Side-chain replacements in a minibinder against a CHAD domain-containing protein

The target is a CHAD domain-containing protein from a Vulcanimicrobiota bacterium: MKPQVVELRGVTTARELARRVIGTRAQEVGRLAAAFEGREKAQLHDFRIACKRLRYALERFSALEPSLEAASQQFALLQDALGEAHDRDVLLTILPPAMGETQRRLQLEREVCVIAAAAMWEALKEPAQRLLSHHF

The starting binder, 63 residues long: DFIRILKWILEVLKQVDNPELKEELKKVAKAFIELYEEGGGDPEDEEEFIELVKEIKEFIKEE

Here is the predicted structure of the unmutated complex.
């Protein structure tokens, strides 16, 4: 999945740059959060990539604003839960049919990870909206 | 693996305010615990696993 392009025209300060980059990444995360409606592996994977990009931007610019580091840590937890779901989705595609009990366990673990990620995202919706509005 | 997932379940249950998501997580956590208890899984630390399961079950009952 290609990252959304960041508009840089008129940027003259490091703070303006941070707001443009973080705002674009937060918008992309917000758009892809529809992944939690269907919870399909491809959509959750794209959402995880968007979260990774936002987390990286928050870390990169955290020297400008301490609250960005706290937001980055929250998105890191969300990314970790989605990563655990992804690992199980990969394993489920390669296990032989004869391992049905293992497949059932992996599917349950996957569901836990996805639901935990959805709950973490619910906690992050308001902080993400503030990042879209450049309130840092 | 199982211990890590149980720790995440407990942490999220403590933090989630959305009742629909909380109930969904409780149902899946219960199914996961029951599957392990039926199958006699191979926990890395049986004592820690048992304690986590107890704490999760108490959390589920409080609601």
């Amino acid at each position: 999945m290609k990252p959304q392009v960041v508009e840089l025209r008129g940027v003259t300060t490091a703070r303006e740059l941070a707001r443009r980059v973080i705002g674009t990444r937060a918008q992309e995360v917000g758009r892809l959060a529809a992944a939690f409606e269907g919870r399909e592996k491809a959509q959750l994977h794209d959402f995880r990539i968007a979260c990774k990009r936002l987390r990286y931007a928050l870390e990169r610019f955290s020297a400008l604003e301490p609250s960005l580091e706290a937001a980055s840590q929250q998105f890191a937890l969300l990314q970790d839960a989605l990563g655990e779901a992804h690992d199980r989705d990969v394993l489920l595609t390669i296990l032989p049919p004869a391992m049905g009990e293992t497949q059932r366990r992996l599917q349950l673990e996957r569901e836990v990870c996805v639901i935990a990620a959805a709950a973490m995202w619910e906690a992050l919706k308001e902080p993400a909206q503030r990042l879209l509005s450049h309130h840092f | 693996d199982f211990i890590r997932i149980l720790k995440w379940i407990l942490e999220v249950l403590k933090q989630v305010d959305n009742p629909e998501l909380k109930e969904e997580l409780k149902k899946v956590a219960k199914a996961f615990i029951e599957l392990y208890e039926e199958g006699g899984g191979d926990p890395e630390d049986e004592e820690e696993f048992i304690e986590l399961v107890k704490e999760i079950k108490e959390f589920i009952k409080e609601e």

The site on the target is mostly helical. It includes the stretch from E101 to E122, where charged and nonpolar side chains are interspersed, along with A81, E84, R88 and the loop residue R39. The starting binder cannot be placed on the target with confidence. All structures and binding outcomes here are computational estimates, and none has been measured.

1. Flagging D1S+E24K+F32H: predicted to be looser than the starting design. The replacements remove an acid at the binder's N-terminus, reverse a charge in helix 2 and make a ring in that helix more polar. Neither design has a dependable placement, so contacts cannot explain the decline. The starting design stays.

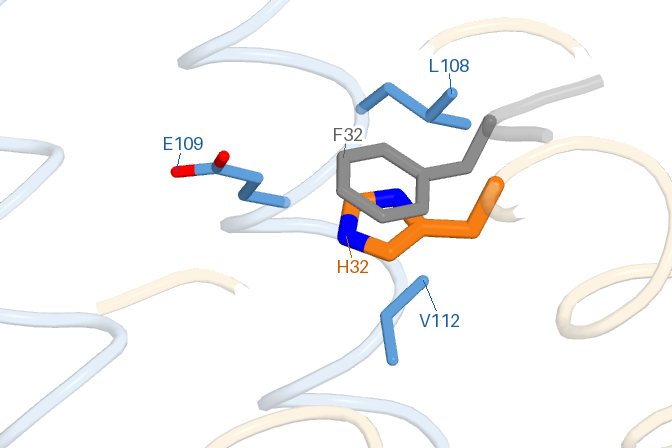
F32H beside target L108, E109 and V112, with the old side chain gray, the new one orange and target residues blue. Here and below, any dashes link polar atoms that lie close in one sampled model; the description keeps to bonds found in a majority of the models.

2. When you put I5M+W8F into the binder, predicted affinity rises sharply. A defined interface appears, with both of these helix 1 residues in it: M5 lies against target E109 and V112, and F8 against target V112 and A116. A flexible methionine and a smaller ring plausibly fit well around V112, though this variant cannot divide the credit. Both are carried forward.

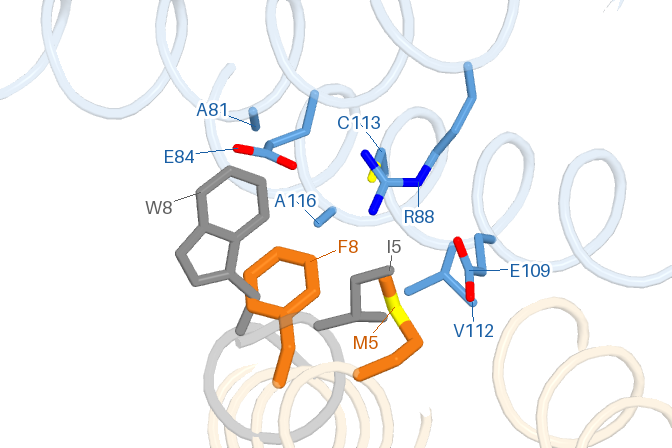
I5M+W8F, with target residues including E109, V112 and A116.

3. Under F8W+E24D+F32L, modelled binding is better. Binder W8 keeps target A116 and trades V112 for A81, E84 and C113. In helix 2, D24 retains the salt bridge to target R39 and the contact with I115, while L32 takes over the packing against target L108 and E109. Binder L25, L35 and Y36 gain contacts with target I115, L108 and R105 respectively, although L21 loses target A119. Helix 2 may be sitting more snugly. All three replacements are kept.

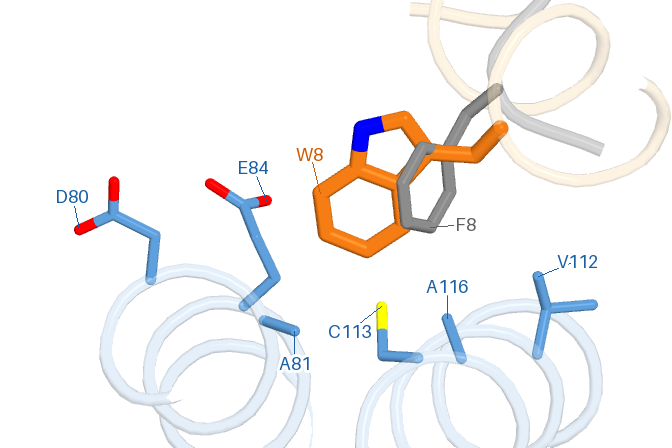
F8W among target A81, E84, V112, C113 and A116.

4. Next to the best design so far, the R4Y+L32F+L35Y variant is predicted to bind far worse. It no longer docks reliably. Binder R4, in helix 1, supplies a salt bridge to target E84 that tyrosine cannot make. In helix 2, rings replace the leucines lying along target R104, R105, L108 and E109. Lost charge pairing, added bulk or both could be responsible, and nothing is kept.

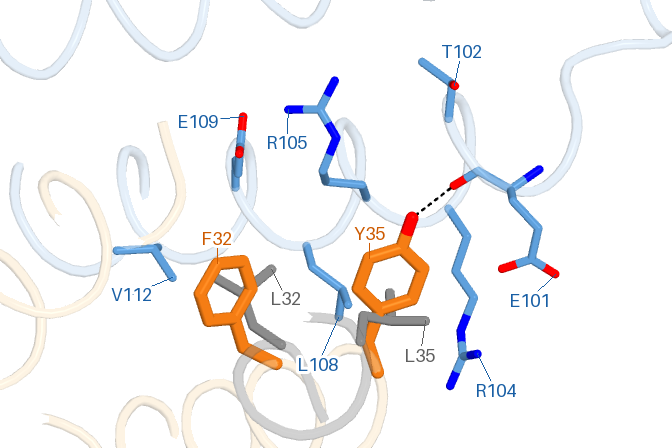
L32F+L35Y, with target residues including R104, R105, L108 and E109.

5. Flagging L35P: expected to be looser than the best design so far. Binder L35 rests against target R104, R105 and L108, whereas proline only grazes R104. Binder R4 and W8 also lose target E84, and Y36 loses target R105. Proline has little reach and lacks the backbone NH that a helix uses for hydrogen bonding, so it may disturb helix 2 as well. Leucine stays.

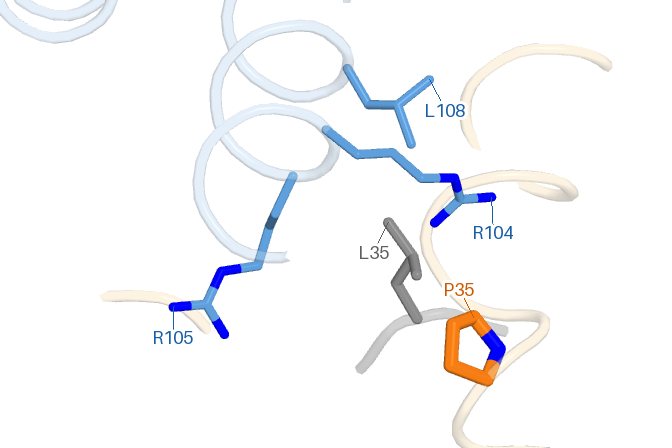
L35P facing target R104, R105 and L108.

6. When you put F2Q+L32K+L35K into the binder, computed affinity falls steeply. No convincing placement remains. F2 in helix 1 only brushes target R105 to begin with, but both leucines touch target L108. Lysines would bring charge to that nonpolar spot, and K35 would face target R104 and R105, which makes repulsion a plausible contributor. The variant is dropped.

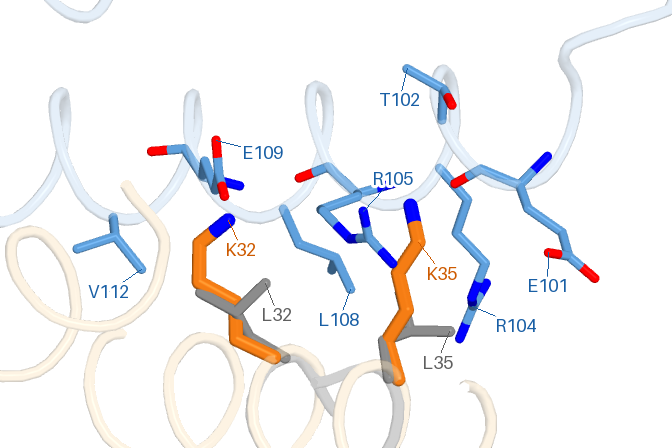
L32K+L35K laid onto the earlier design's pose, near target R104, R105, L108 and E109.

7. Under M5L+L32E+Y36Q, predicted binding is far worse. The binder's position becomes uncertain. All three original residues touch target E109, and Y36 in helix 2 also hydrogen-bonds to it. E32 would put an acid next to that acid and to target L108, which looks unfavorable, but its effect cannot be separated from the others. None is kept.

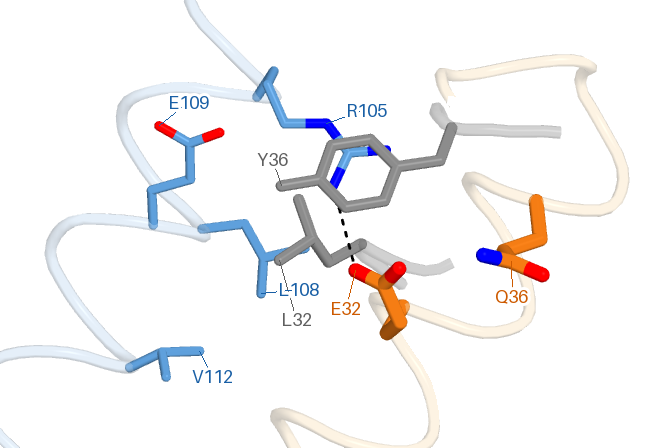
L32E+Y36Q near target R105, L108, E109 and V112.

8. Next to the best design so far, the W8F variant is predicted to bind better. The smaller ring leaves target A81, E84 and C113, keeps A116 and picks up V112 and M120. Binder L21 regains target A119, while L25 loses target I115. Phenylalanine seems better matched to this wholly nonpolar patch and is carried forward. Since this undoes F8W alone, the gain in variant 3 probably comes from E24D, F32L or both.

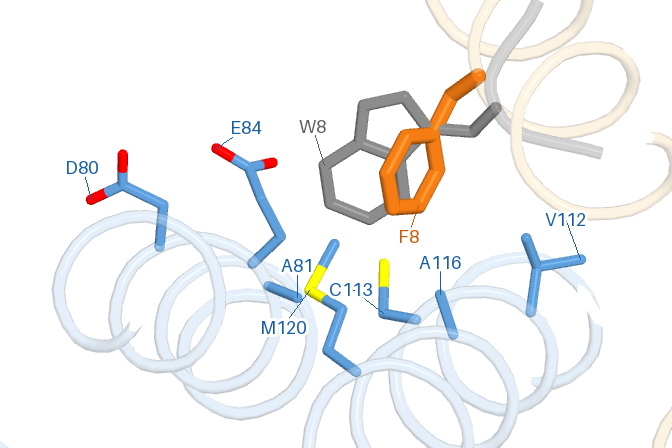
W8F, with target residues including A81, E84, V112, A116 and M120.

9. Flagging L21W: modelled as much looser than the best design so far. L21, early in binder helix 2, spans target I115, A118 and A119, while tryptophan touches only A118. The large, rigid indole apparently cannot settle where leucine does, so a bigger side chain ends up reaching less of the patch. L21 stays.

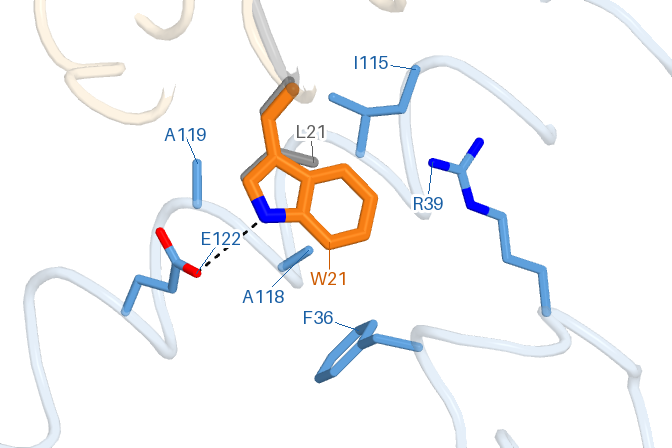
L21W, with target residues including I115, A118, A119 and E122.

10. When you put N18D+L21F into the binder, expected affinity drops a long way. The binder's loop residue N18 hydrogen-bonds to target E122, whereas aspartate lacks the amide donor and holds no lasting contact. F21 keeps target A118 and A119 but exchanges I115 for E122, and binder D24 loses its salt bridge to target R39. Either replacement could do the damage, and both are discarded.

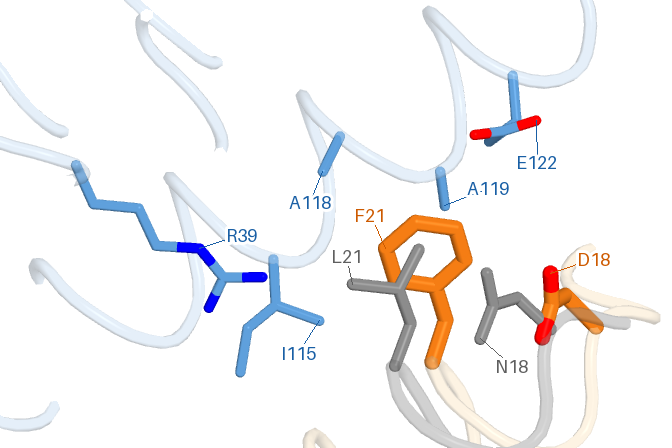
N18D+L21F beside target R39, I115, A118, A119 and E122.

11. Under L32F+Y36M+F49K, computed binding is essentially unaffected. F32 touches target L108 and E109 as leucine does. M36 gives up the tyrosine's contact with target R105 and its hydrogen bond to E109, while position 49 in helix 3 has no steady contact either way. Elsewhere, binder F2, L25 and L35 gain packing and F8 loses target M120, so gains and losses may cancel. The best design so far is unchanged.

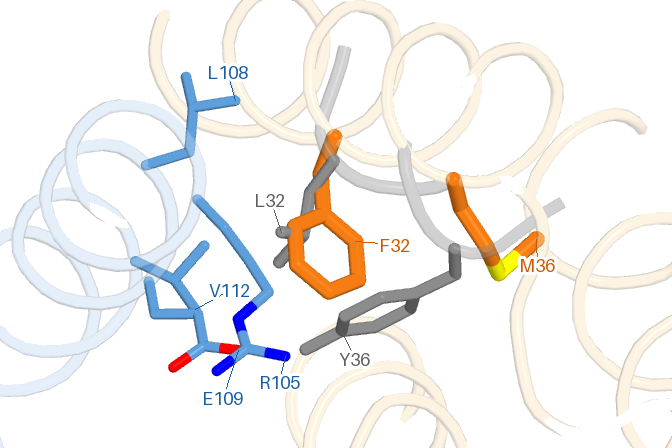
L32F+Y36M against target R105, L108, E109 and V112.

12. Next to the best design so far, the L21Y+D24N+V28L variant is expected to bind far worse. Y21 shifts from target I115 toward E122, and neutral N24 loses the salt bridge to target R39. L28, midway along helix 2, gains target I115 but leaves L108. Binder M5, F8 and L25 all come off target V112, despite new contacts for F2 and F8. The added bulk may be pushing the binder out of register, and the variant is set aside.

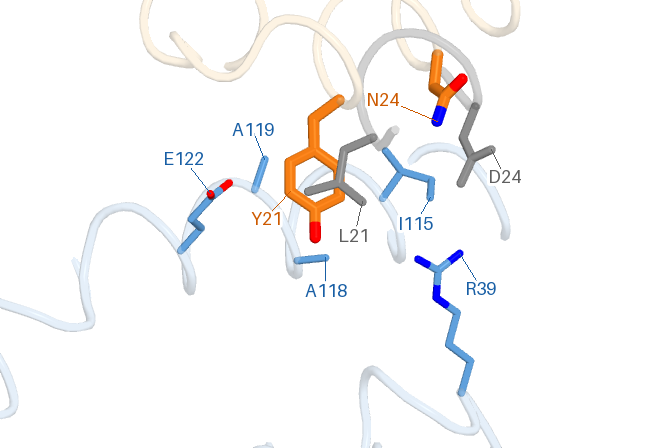
L21Y+D24N near target R39, I115, A118, A119 and E122.

13. Flagging L21E+D24E+L32Y: predicted to be much looser than the best design so far. There is no trustworthy placement from which to read new contacts. A reasonable suspect is E21, which puts a charge where leucine covers target I115, A118 and A119. The longer acid at 24 and the larger ring at 32 are not tested separately, however. Nothing is carried forward.

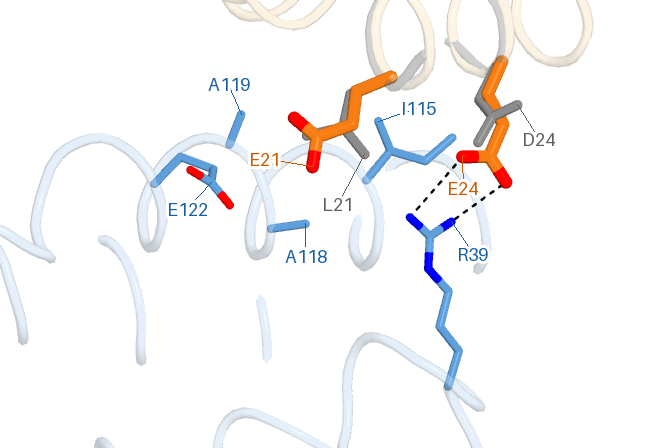
L21E+D24E with target R39, I115, A118, A119 and E122.

14. When you put F8V+V12M+L35Q into the binder, modelled affinity falls heavily. The docking again becomes unreliable. Valine is probably too short to replace F8 across target V112, A116 and M120, while methionine at 12 in helix 1 may crowd target A116. Q35 also removes a leucine from beside target R104, R105 and L108. All three are dropped.

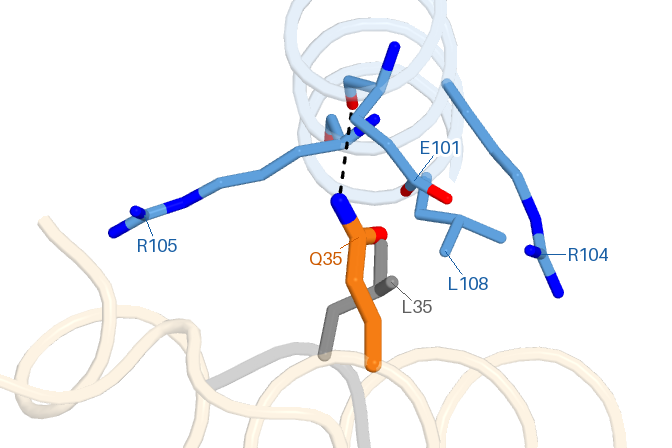
L35Q beside target E101, R104, R105 and L108.

15. Under D17K+D24E+L35E, predicted binding is better. Binder E35 gives up target R105 and L108 but forms a salt bridge with R104. E24 keeps target R39 and I115. Each glutamate also approaches a target acid, E101 and E111 respectively, which seems tolerable. Binder L25 and V28 gain target I115, F2 gains target R105, and K17 in the loop makes no steady contact. The new salt bridge is an appealing explanation, though it is not isolated. All three are carried forward.

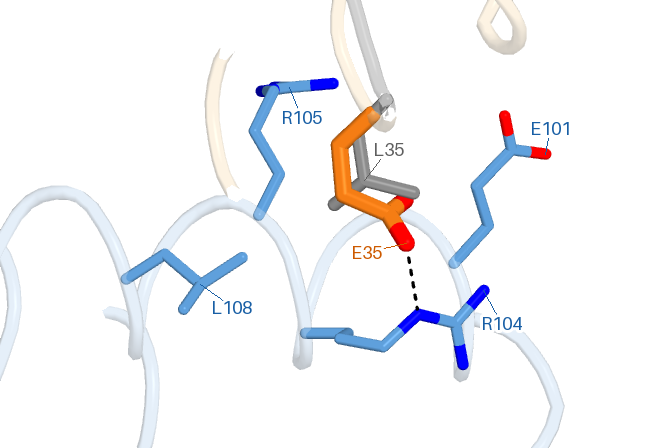
L35E beside target E101, R104, R105 and L108.

16. Next to the best design so far, the M5L+I9L variant is computed to bind far worse. In helix 1, L9 touches target V112 just as isoleucine does. L5 keeps target E109 but loses V112, and binder F8 loses V112 too. The contacts thus cast more suspicion on position 5. Neither replacement is kept.

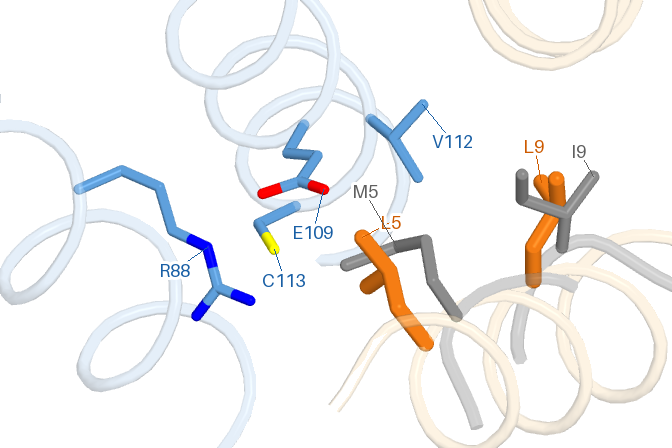
M5L+I9L near target R88, E109, V112 and C113.

17. Flagging M5L alone: predicted to be much looser than the best design so far. Binder positions 5 and 8 again lose target V112, F2 leaves target R105, and Y36 loses its hydrogen bond to target E109. New contacts from F8 to target A81 and from E35 to target L108 do not compensate. This replacement is enough for a large loss, probably because branched leucine lacks methionine's reach and flexibility. M5 stays.

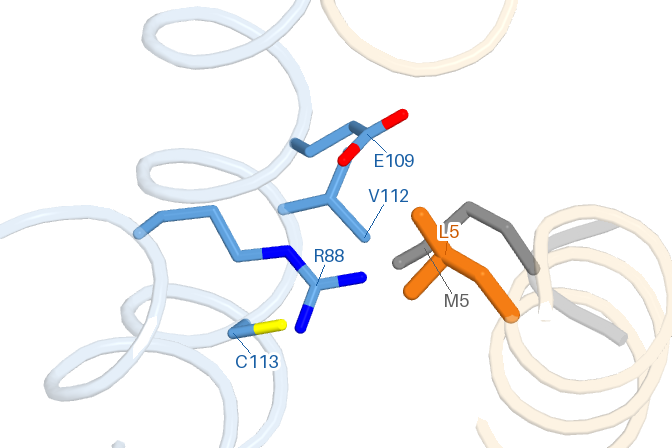
M5L near target R88, E109, V112 and C113.

18. When you put M5L+N18D+E47A into the binder, predicted affinity falls sharply. Binder L5 and F8 once more miss target V112, and D18 swaps the hydrogen bond to target E122 for a close approach of like charges. Position 47 in helix 3 has no steady contact before or after. M5L could account for the result by itself, so the cost of N18D remains uncertain. The variant is not kept.

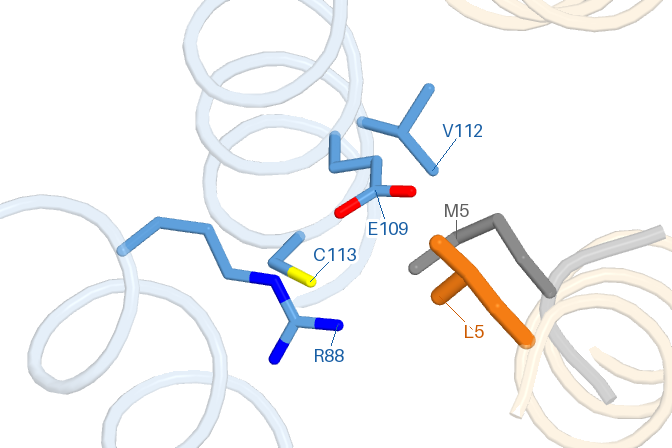
M5L with target R88, E109, V112 and C113 around it.

The best design overall is variant 15, which is predicted to bind far better than the start. Its net replacements are I5M+W8F+D17K+F32L+L35E, with position 24 back at its original glutamate.

Its sequence is: DFIRMLKFILEVLKQVKNPELKEELKKVAKALIEEYEEGGGDPEDEEEFIELVKEIKEFIKEE

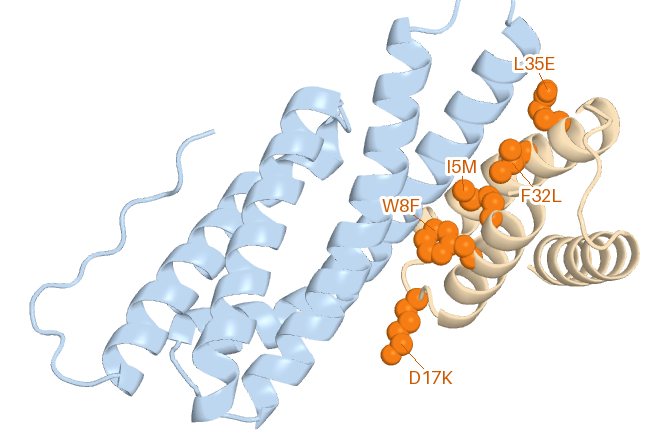
The whole final complex, with the target pale blue, the binder pale orange and side chains that differ from the start as orange spheres.

The predictions favor a binder whose first two helices cover the target's nonpolar strip of L108, V112, I115, A116, A118, A119 and M120. Shape matters most clearly at three binder positions, each tested alone: methionine is preferred to leucine at 5, phenylalanine to tryptophan at 8, and leucine to tryptophan at 21. Binder I9, V12, V16, L25, V28, A31 and L32 complete the nonpolar face, and phenylalanine at 32 is tolerated in one combination.

Around that strip, the favored design pairs the target's charges with complementary groups. Binder R4 meets target E84, an acid at 24 meets target R39, and E35 meets target R104. Binder N18 and Y36 hydrogen-bond to target E122 and E109, although one variant loses Y36 at no clear net cost.

The predictions argue against proline at 35, against rings at 21, and against changes that pull binder positions 5 and 8 off target V112 together. With less certainty, because these come only in combinations, they also disfavor an acid at 21, either charge at 32, a small side chain at 8, aspartate at 18, and lysine at 35 facing the target's arginines.